# Nanobody variants against a MuDR transposase domain protein

The target is the transposase MuDR plant domain-containing protein from *Lithocarpus litseifolius*.

Target sequence: MVDPSHVEIPFVSTWKEGMNLCKGLTFANKIEVQRVLIICALNENKHFMISRSTTKKLYAKCVDESCKWYVCAVIKPNLHGLWMVTVYVGPYTCIPIGVRNDGRMMTCNFIASDILKKLCEDHTTPIKHLRSMIESKYQSHKSSYYKVCDAKQKTIRKMFGN

Starting nanobody, numbered sequentially along the chain: QVQLQESGGGLVQAGGSLRLSCVASGRIFSDYLMVWFRQAPGKERKFVAAILQELLIYAESVKGRFTISRDNAKNTVHLQMNSLKPEDTAVYYCHSRNQYSFSYYWGKGTQVTVSS

Co-folded model of the target and the binder:
């Protein structure tokens, strides 16, 4: 007996190495979604956190609060149980992990709390000086100019009002 | 707290093999993603291979040449590196991260040098 359902093999995964993630990509199962998310993050030297994982949905977001990277994938029963990316916000906008690791990710909030004392002494402290202070203290991490600038602005706002 | 210590690096001629080990001083949890990264001088740190339970991931440049494995009894992750090329020269770092939290750890690195 010839089974017409075997005429074409459905694409189990439409993502290939080197492609960006995007809405509409399909995968055989949730493990394949996770694998591709990990590959992409490792290739870009980034971190994501799985914020929700159920038998029907997978939500992931960047661990850096200032980064908009986010993905939602869901099971599609009407597609024989394939998984599909239904939302994708990318690429990552955060900085890569630094050359040395101090056991913590450098976020804008972390940097802000770390420079608070210096800004209390002199709120006009230049960004380059604040960046040098951070790089000296944490030897193993380099901070982008924009991340330190945002942290300075957050700290000044806390010091002088809403 | 997890501390990671790499070993097994060294100087080897092209075409040779090395086996790197990463020993954890704390427990390696089965739900941790264990990763080997490498960094050539003046370059960004790049992933080489990763293992999460039975899920094995390799960078395209090392597929077929490198094998990652885990020995849970010894709290150790290995990287078997075969058919080494001069472009494999780098400091190799062991890395550990939990995919459900912000926790991650880095080792101090081990130098691998492949001479032509």
């Amino acid at each position: 007996m010839v089974d017409p359902s075997h005429v074409e093999i459905p694409f189990v995964s439409t993502w290939k190495e080197g492609m960006n993630l995007c809405k509409g990509l399909t995968f055989a199962n949730k493990i394949e979604v996770q694998r591709v998310l990990i590959i992409c993050a490792l290739n870009e030297n980034k971190h994501f956190m799985i914020s929700r994982s159920t038998t029907k949905k997978l939500y992931a977001k960047c661990v850096d609060e200032s980064c908009k990277w986010y993905v939602c994938a869901v099971i599609k029963p009407n597609l024989h149980g394939l998984w599909m990316v239904t939302v994708y916000v990318g690429p990552y906008t955060c900085i890569p992990i630094g050359v040395r690791n101090d056991g913590r990710m450098m976020t804008c909030n972390f940097i802000a709390s770390d420079i608070l004392k210096k800004l209390c002494e002199d709120h006009t402290t230049p960004i380059k000086h604040l960046r040098s202070m951070i790089e000296s203290k944490y030897q193993s991490h380099k901070s982008s100019y924009y991340k330190v600038c945002d942290a300075k602005q957050k700290t000044i706002r806390k010091m002088f009002g809403n | 707290q997890v501390q990671l210590q790499e070993s097994g690096g060294g100087l080897v001629q092209a075409g040779g093999s090395l086996r790197l080990s990463c020993v954890a001083s704390g427990r390696i949890f089965s739900d941790y993603l264990m990763v080997w990264f490498r960094q050539a001088p003046g370059k960004e740190r790049k992933f080489v291979a990763a293992i999460l339970q039975e899920l094995l991931i390799y960078a395209e440049s090392v597929k077929g040449r490198f094998t990652i494995s885990r020995d849970n009894a010894k709290n150790t992750v290995h990287l078997q590196m075969n058919s080494l090329k001069p472009e494999d020269t780098a400091v190799y770092y062991c890395h550990s991260r939990n995919q459900y939290s912000f926790s991650y750890y880095w080792g101090k690195g081990t130098q691998v040098t492949v001479s032509s």

All structures and binding effects described here are computed, not measured.

## Variant 1

The starting nanobody receives Leu33Val, Arg97Gln, Tyr100Lys and Tyr105Phe. Leu33 rests on target Ile38 and Tyr100 on target Ile50, while Tyr105 has no stable partner. Arg97 lies against target His47 and hydrogen-bonds to the Lys46 backbone.

Predicted binding goes down sharply, and the starting design remains the running best. No reliable complex emerges. Loss of the Arg97 contacts may contribute, but the mutations cannot be separated.

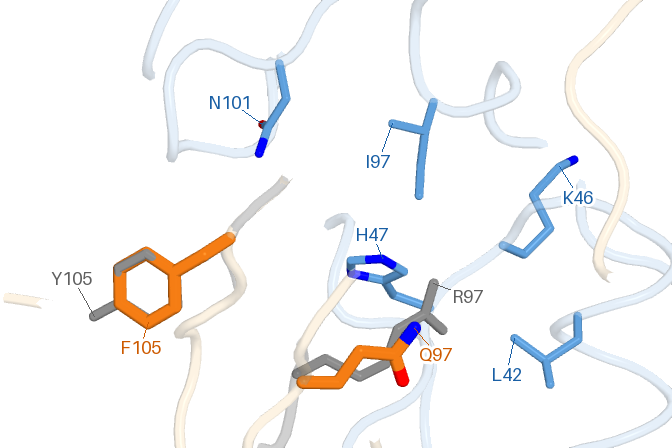
Arg97Gln and Tyr105Phe overlaid on the starting pose near target Lys46, His47 and Ile97, with old side chains gray, new ones orange and target residues blue. Throughout, dashed lines are the polar contacts of just the one model drawn; the description keeps to bonds found in a majority of the models.

## Variant 2

Leu55Met, Arg97Gly and Tyr104Ala replace residues that touch, respectively, target Arg35, Lys46 and His47, and His47 and Asn101.

The combination greatly weakens modelled binding and is dropped. The binding mode is uncertain, but removing two large CDR3 side chains plausibly leaves target His47 uncovered.

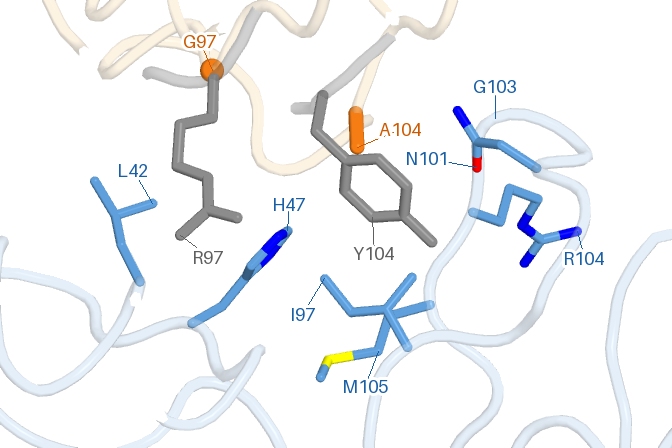
Tyr104Ala and Arg97Gly on the starting pose near target His47, Asn101 and Met105.

## Variant 3

This variant combines Val35Ala, Leu52Phe, Tyr100Phe and Tyr104Ser. Val35 contacts target Leu42, and Leu52 grazes target Gln34 and Ile38. Tyr100 meets target Ile50, and Tyr104 target His47 and Asn101.

The set seems to diminish predicted affinity severely, so the starting design stays. No dependable pose results. Smaller side chains at 35 and 104 may bury too little surface.

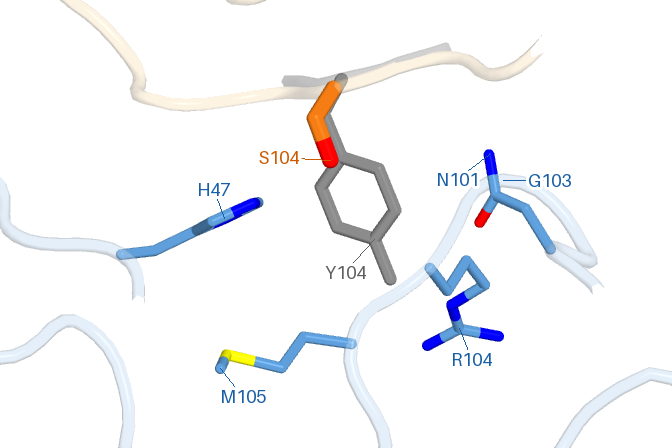
Tyr104Ser on the starting pose near target His47 and Asn101.

## Variant 4

Arg97Phe, Ser101Lys, Phe102Met and Tyr104Phe all fall in CDR3. Arg97 and Tyr104 both touch target His47, Ser101 brushes target Met49, and Phe102 covers target Met49 and Val63.

Per the model, these mutations probably boost affinity, and the variant becomes the running best. Phe97 gives up the hydrogen bond to target Lys46 but sits against His47, Phe48 and Val63. Phe104 contacts target His47, Val63 and Met105, Met102 keeps its predecessor's partners, and Lys101 has none. Elsewhere, binder Lys63 forms a salt bridge with target Glu17, His95 hydrogen-bonds to target His47, and Gln99 reaches target Phe48. Better coverage of a largely nonpolar patch is a likely reason, although no single mutation can be credited.

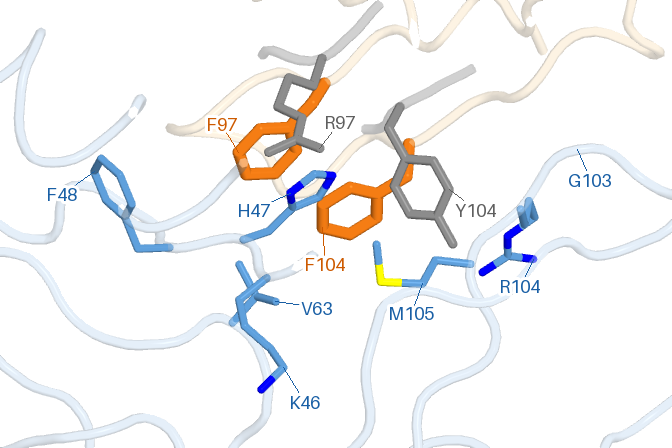
Tyr104Phe and Arg97Phe beside target His47, Phe48, Val63 and Met105.

## Variant 5

The new running best receives Ile57Val, His95Glu, Phe97Ile and Tyr100Gly. Ile57 lies along a target helix at Arg35, Ile38 and Ile39. His95 bonds to target His47, Phe97 spans target His47, Phe48 and Val63, and Tyr100 touches target Ile50.

The computed consequence for complex formation is a loss, and the variant is set aside. In a shifted pose, Val57 retains only target Ile39 and Ile97 only target His47, to which Glu95 still bonds. Gly100 makes no lasting contact, Gln99 no longer rests on target Ile50, and binder Arg45 gains a hydrogen bond to target Asn45. The smaller side chains probably fill the interface less well.

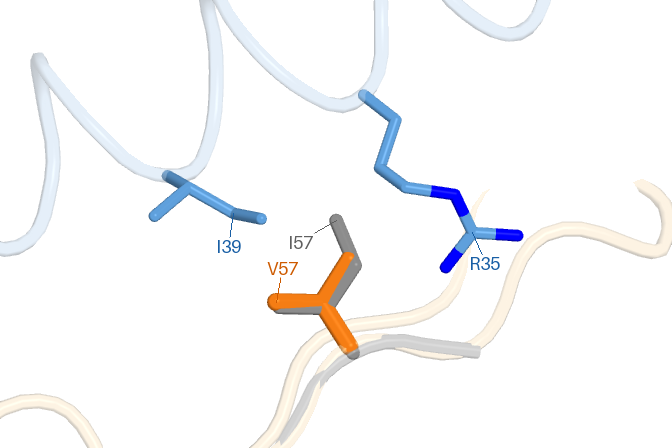
Ile57Val near target Arg35 and Ile39, with the earlier binder overlaid on the variant's pose.

## Variant 6

The mutations are Leu33Tyr, Phe97Tyr, Phe104Leu and Tyr105Ser. Leu33 contacts target Ile38, both phenylalanines contact target His47 and Val63, and Tyr105 skims target Gly103.

Expected binding falls steeply, leaving the running best unchanged. The model cannot place the nanobody reliably. Crowding at 33, or a hydroxyl entering the nonpolar patch at 97, could be responsible.

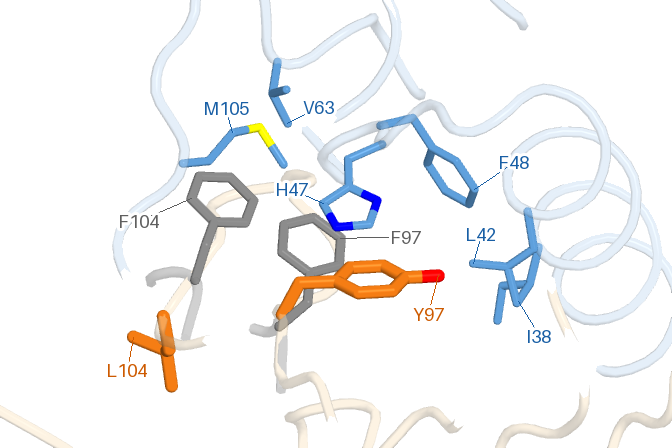
Phe97Tyr and Phe104Leu on the earlier pose near target His47, Phe48 and Val63.

## Variant 7

Val35Tyr changes a residue facing target Leu42, while Phe97Trp and Phe104Val change the rings over target His47 and Val63.

Together they strongly weaken predicted binding and are discarded. No clear pose forms, perhaps because positions 35 and 97 are overfilled and 104 is underfilled.

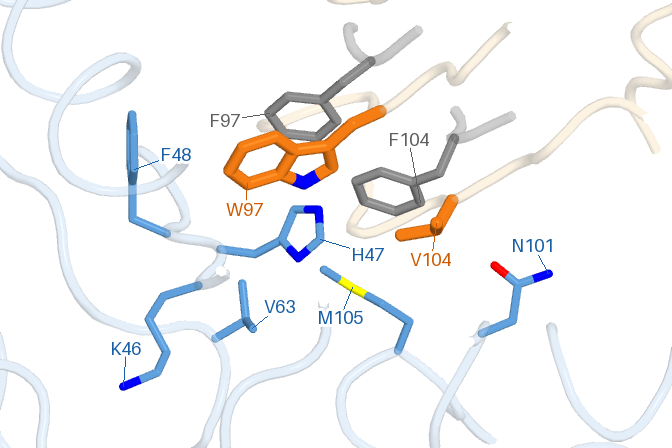
Phe97Trp and Phe104Val with target His47, Phe48, Val63 and Met105.

## Variant 8

This variant carries Leu55Met, Phe97Ala, Gln99Leu and Phe104Ala. Leu55 touches target Arg35, and the phenylalanines cover the target's His47 patch. Gln99 lies on target Phe48 and Ile50, pairing backbones with the latter.

The changes seem to diminish modelled affinity greatly and are not kept. The complex is unresolved, but alanines are unlikely to replace the surface buried by two aromatic rings.

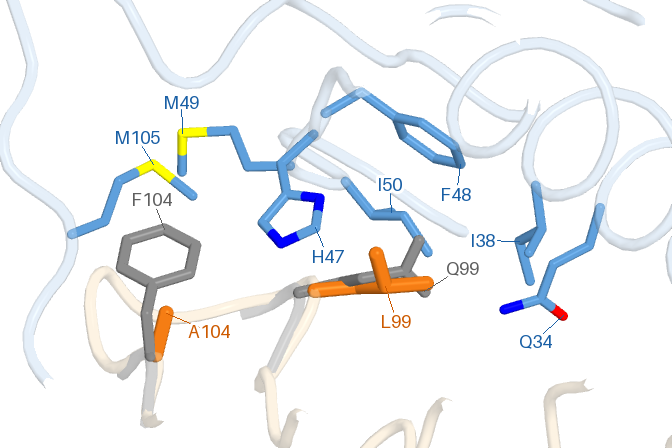
Gln99Leu and Phe104Ala on the earlier pose near target Phe48, Ile50 and Met105.

## Variant 9

Gln99Phe and Tyr100Trp alter neighbours on the target strand at Ile50, and Tyr105Gln alters a marginal contact with target Gly103.

According to the model, affinity probably drops substantially, so variant 4 stands. No trustworthy pose appears. Adjacent bulky rings may fit poorly against the strand.

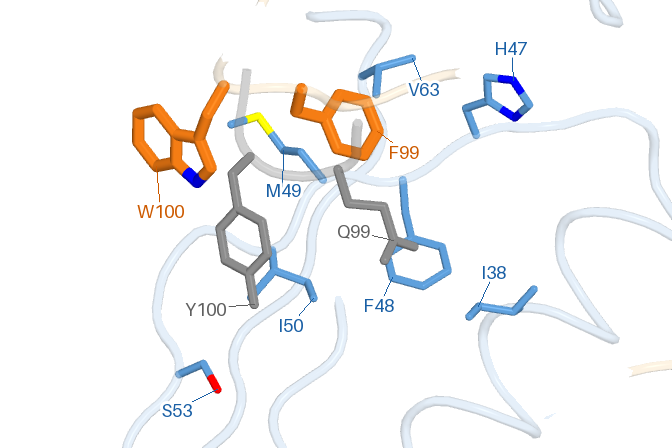
Gln99Phe and Tyr100Trp on the earlier pose near target Phe48, Met49 and Ile50.

## Variant 10

Ile57Val, Phe97Ile and Tyr105Phe affect residues facing the target's Arg35 helix, His47 patch and Gly103, respectively.

The predicted result is a large loss in complex formation, with no settled pose, and the variant is rejected. It shares Ile57Val and Phe97Ile with variant 5, which casts suspicion on that pair without explaining why this loss is larger.

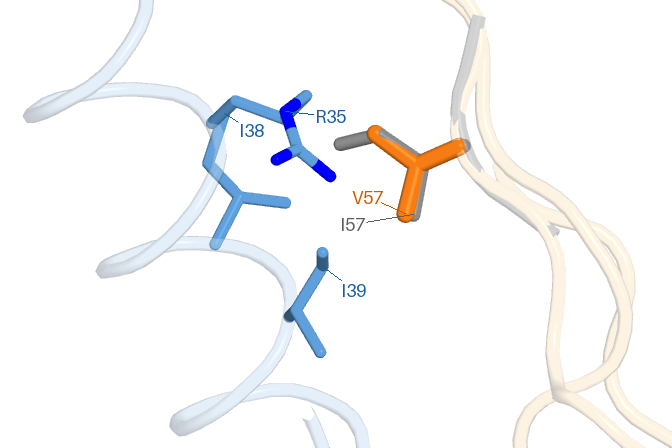
Ile57Val on the earlier pose beside target Arg35, Ile38 and Ile39.

## Variant 11

Tyr32Asp, Leu56Ile and Tyr100Asn place one mutation in each CDR. Tyr32 and Leu56 lack stable target partners, while Tyr100 rests on target Ile50.

Predicted binding goes up sharply, making this the running best. Ile56 forms a backbone hydrogen bond with target Arg35, whereas Asp32 and Asn100 make no persistent contact. Gln99 moves from target Phe48 to Met49 and exchanges its backbone pairing with Ile50 for another hydrogen bond to that residue's backbone. Leu33 largely withdraws from target Ile38. The loops may settle more favorably, but these contacts do not fully explain so large a gain.

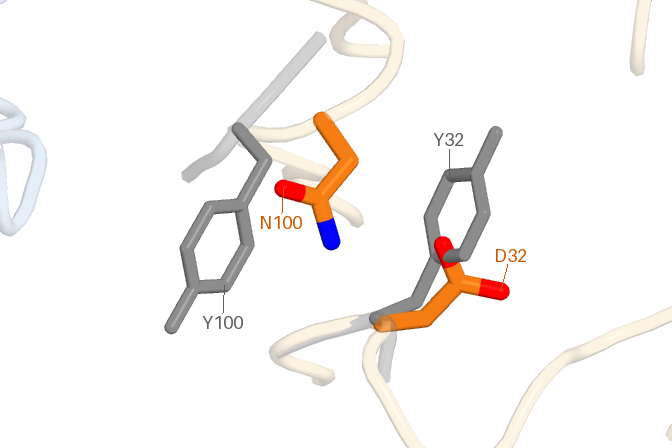
Tyr100Asn and Tyr32Asp, with the earlier binder overlaid on the variant's pose and no target residue near enough to draw.

## Variant 12

Leu52Tyr, Leu55Asp, Ile57Leu and Ser103Leu are introduced into variant 11. Leu55 and Ile57 sit on the target helix between Gln34 and Ile39, which Leu52 only grazes. Ser103 brushes target Gly103 and Arg104.

The mutations severely weaken computed binding and are dropped. The pose is indeterminate. Adding charge and reshaping the aliphatic face of CDR2 may spoil its fit to the helix.

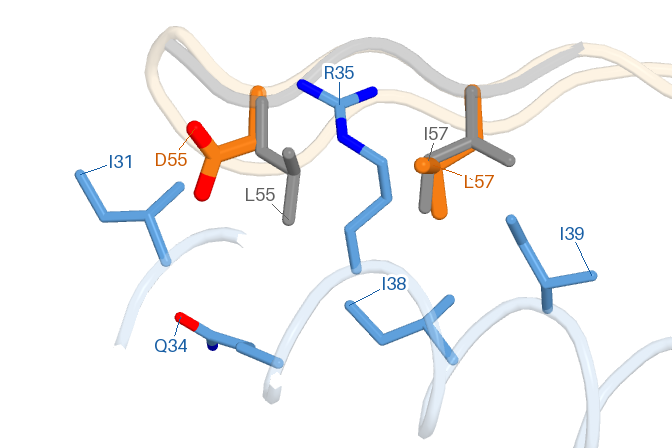
Ile57Leu and Leu55Asp on the earlier pose near target Gln34, Arg35, Ile38 and Ile39.

## Variant 13

This variant combines Leu33Val, Leu55Glu and Ile56Gly. Leu33 lightly touches target Ile38 and His47, Leu55 lies against target Gln34 and Arg35, and Ile56 has the backbone bond to target Arg35.

The set seems to diminish predicted affinity greatly and is not retained. The nanobody docks differently, with Val33 on target Leu116 and both Glu55 and Gly56 disengaged. As in variant 12, an acid at 55 brings no evident benefit despite target Arg35, suggesting that nonpolar contact matters more there.

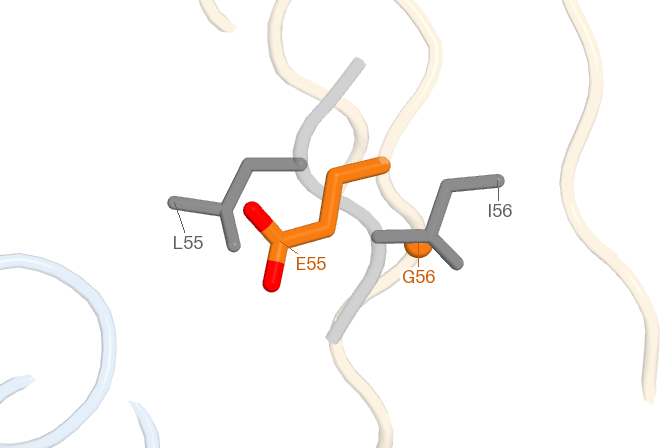
Leu55Glu and Ile56Gly, with the earlier binder overlaid on the variant's pose and no target residue near enough to draw.

## Variant 14

The mutations are Leu52Phe, Leu55Gly and Lys101Met. Leu55 contacts target Gln34 and Arg35, Leu52 skims the same helix, and Lys101 grazes target Arg104.

Per the model, they probably lower affinity by a wide margin, and the running best holds. No convincing complex forms, possibly because glycine removes a helix contact while phenylalanine adds bulk nearby.

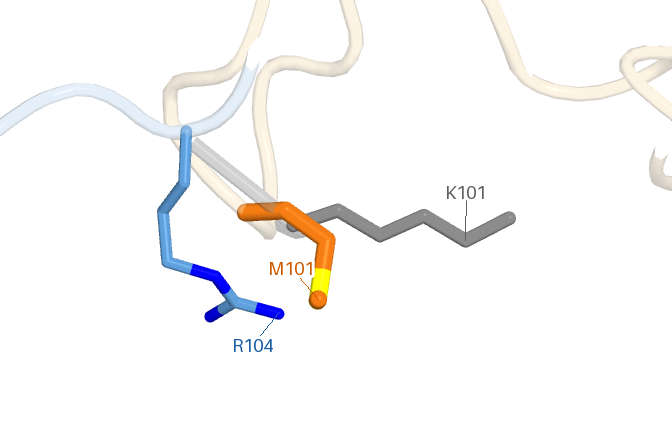
Lys101Met on the earlier pose beside target Arg104.

## Variant 15

CDR3 receives Phe97Gly, Gln99Leu, Lys101Ser and Met102Pro. Phe97 touches target His47 and Val63, Gln99 engages target Met49 and Ile50, and Lys101 is peripheral. Met102 contacts target Val63 and Met105, pairing backbones with the latter.

The modelled consequence is a large loss of binding, and the variant is discarded. Its pose is unreliable. Proline cannot donate a backbone hydrogen bond and glycine removes the ring at 97, either of which could contribute.

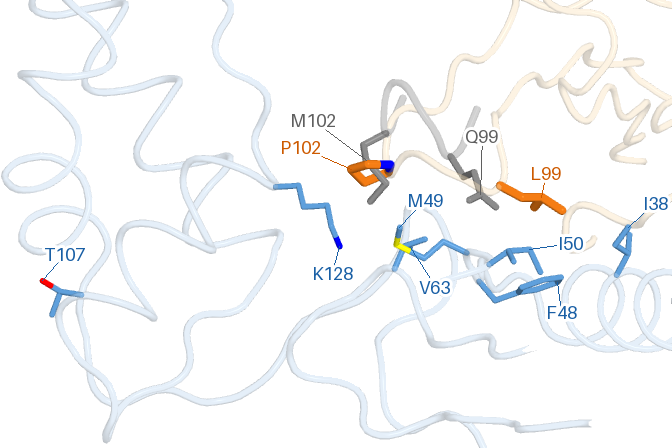
Gln99Leu and Met102Pro with target Met49, Ile50 and Val63.

## Variant 16

This variant carries Ile57Val, Phe97Ser, Phe104Gly and Tyr105Trp. Ile57 meets the target's Arg35 helix, and Phe97 its His47 patch. Phe104 lies on target Arg100, Asn101 and Met105 and pairs backbones with Gly103, while Tyr105 contacts target Asp102 and Gly103.

Predicted binding goes down steeply, and the mutations are not kept. No pose is well supported, plausibly because contacts with helix, strand and loop are trimmed together.

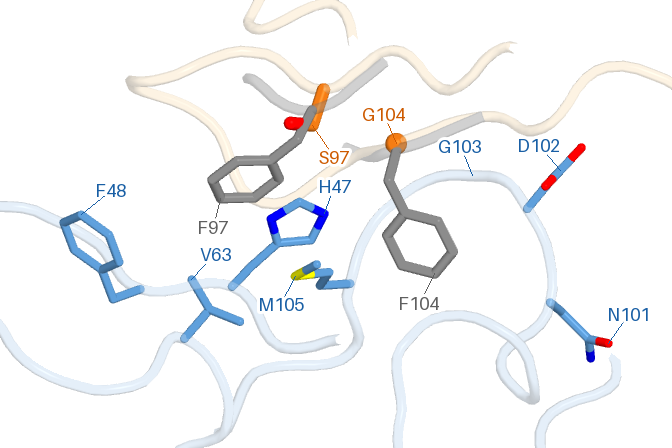
Phe104Gly and Phe97Ser on the earlier pose near target His47, Val63, Gly103 and Met105.

## Final design and target preferences

Variant 11 is the overall best, with much stronger predicted binding than the start and a confidently modelled interface. It carries Tyr32Asp, Leu56Ile, Arg97Phe, Tyr100Asn, Ser101Lys, Phe102Met and Tyr104Phe.

Final sequence: QVQLQESGGGLVQAGGSLRLSCVASGRIFSDDLMVWFRQAPGKERKFVAAILQELIIYAESVKGRFTISRDNAKNTVHLQMNSLKPEDTAVYYCHSFNQNKMSFYWGKGTQVTVSS

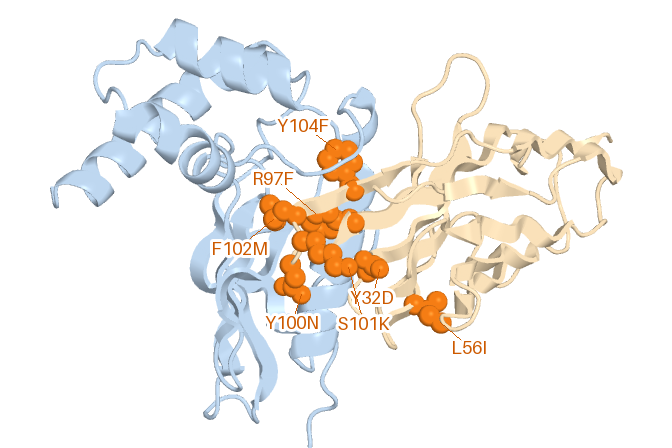
The final complex, with the target pale blue, the nanobody pale orange and side chains that differ from the start as orange spheres.

Because the mutations come in groups, preferences at single positions are inferences. Against the target helix from Gln34 to Asn43, the predictions favor nonpolar binder side chains: Leu55 and Ile57 around target Arg35, and Val35 and Phe47 on target Leu42. Across the target strands and adjoining loop, they favor Phe97 on target His47 and Val63, flexible Met102 on target Val63 and Met105, and polar Gln99 bonding to the target Ile50 backbone. Aromatic Phe104, Tyr105 and Trp106 line the target segment from Ile97 to Met105, supported by backbone hydrogen bonds from binder positions 102, 104 and 106. Binder positions 32 and 100 accept small polar residues.

The predictions favor avoiding acids or glycine at binder position 55, valine at 57, smaller side chains at 97 and 104, hydrophobic replacements at 99 and proline at 102.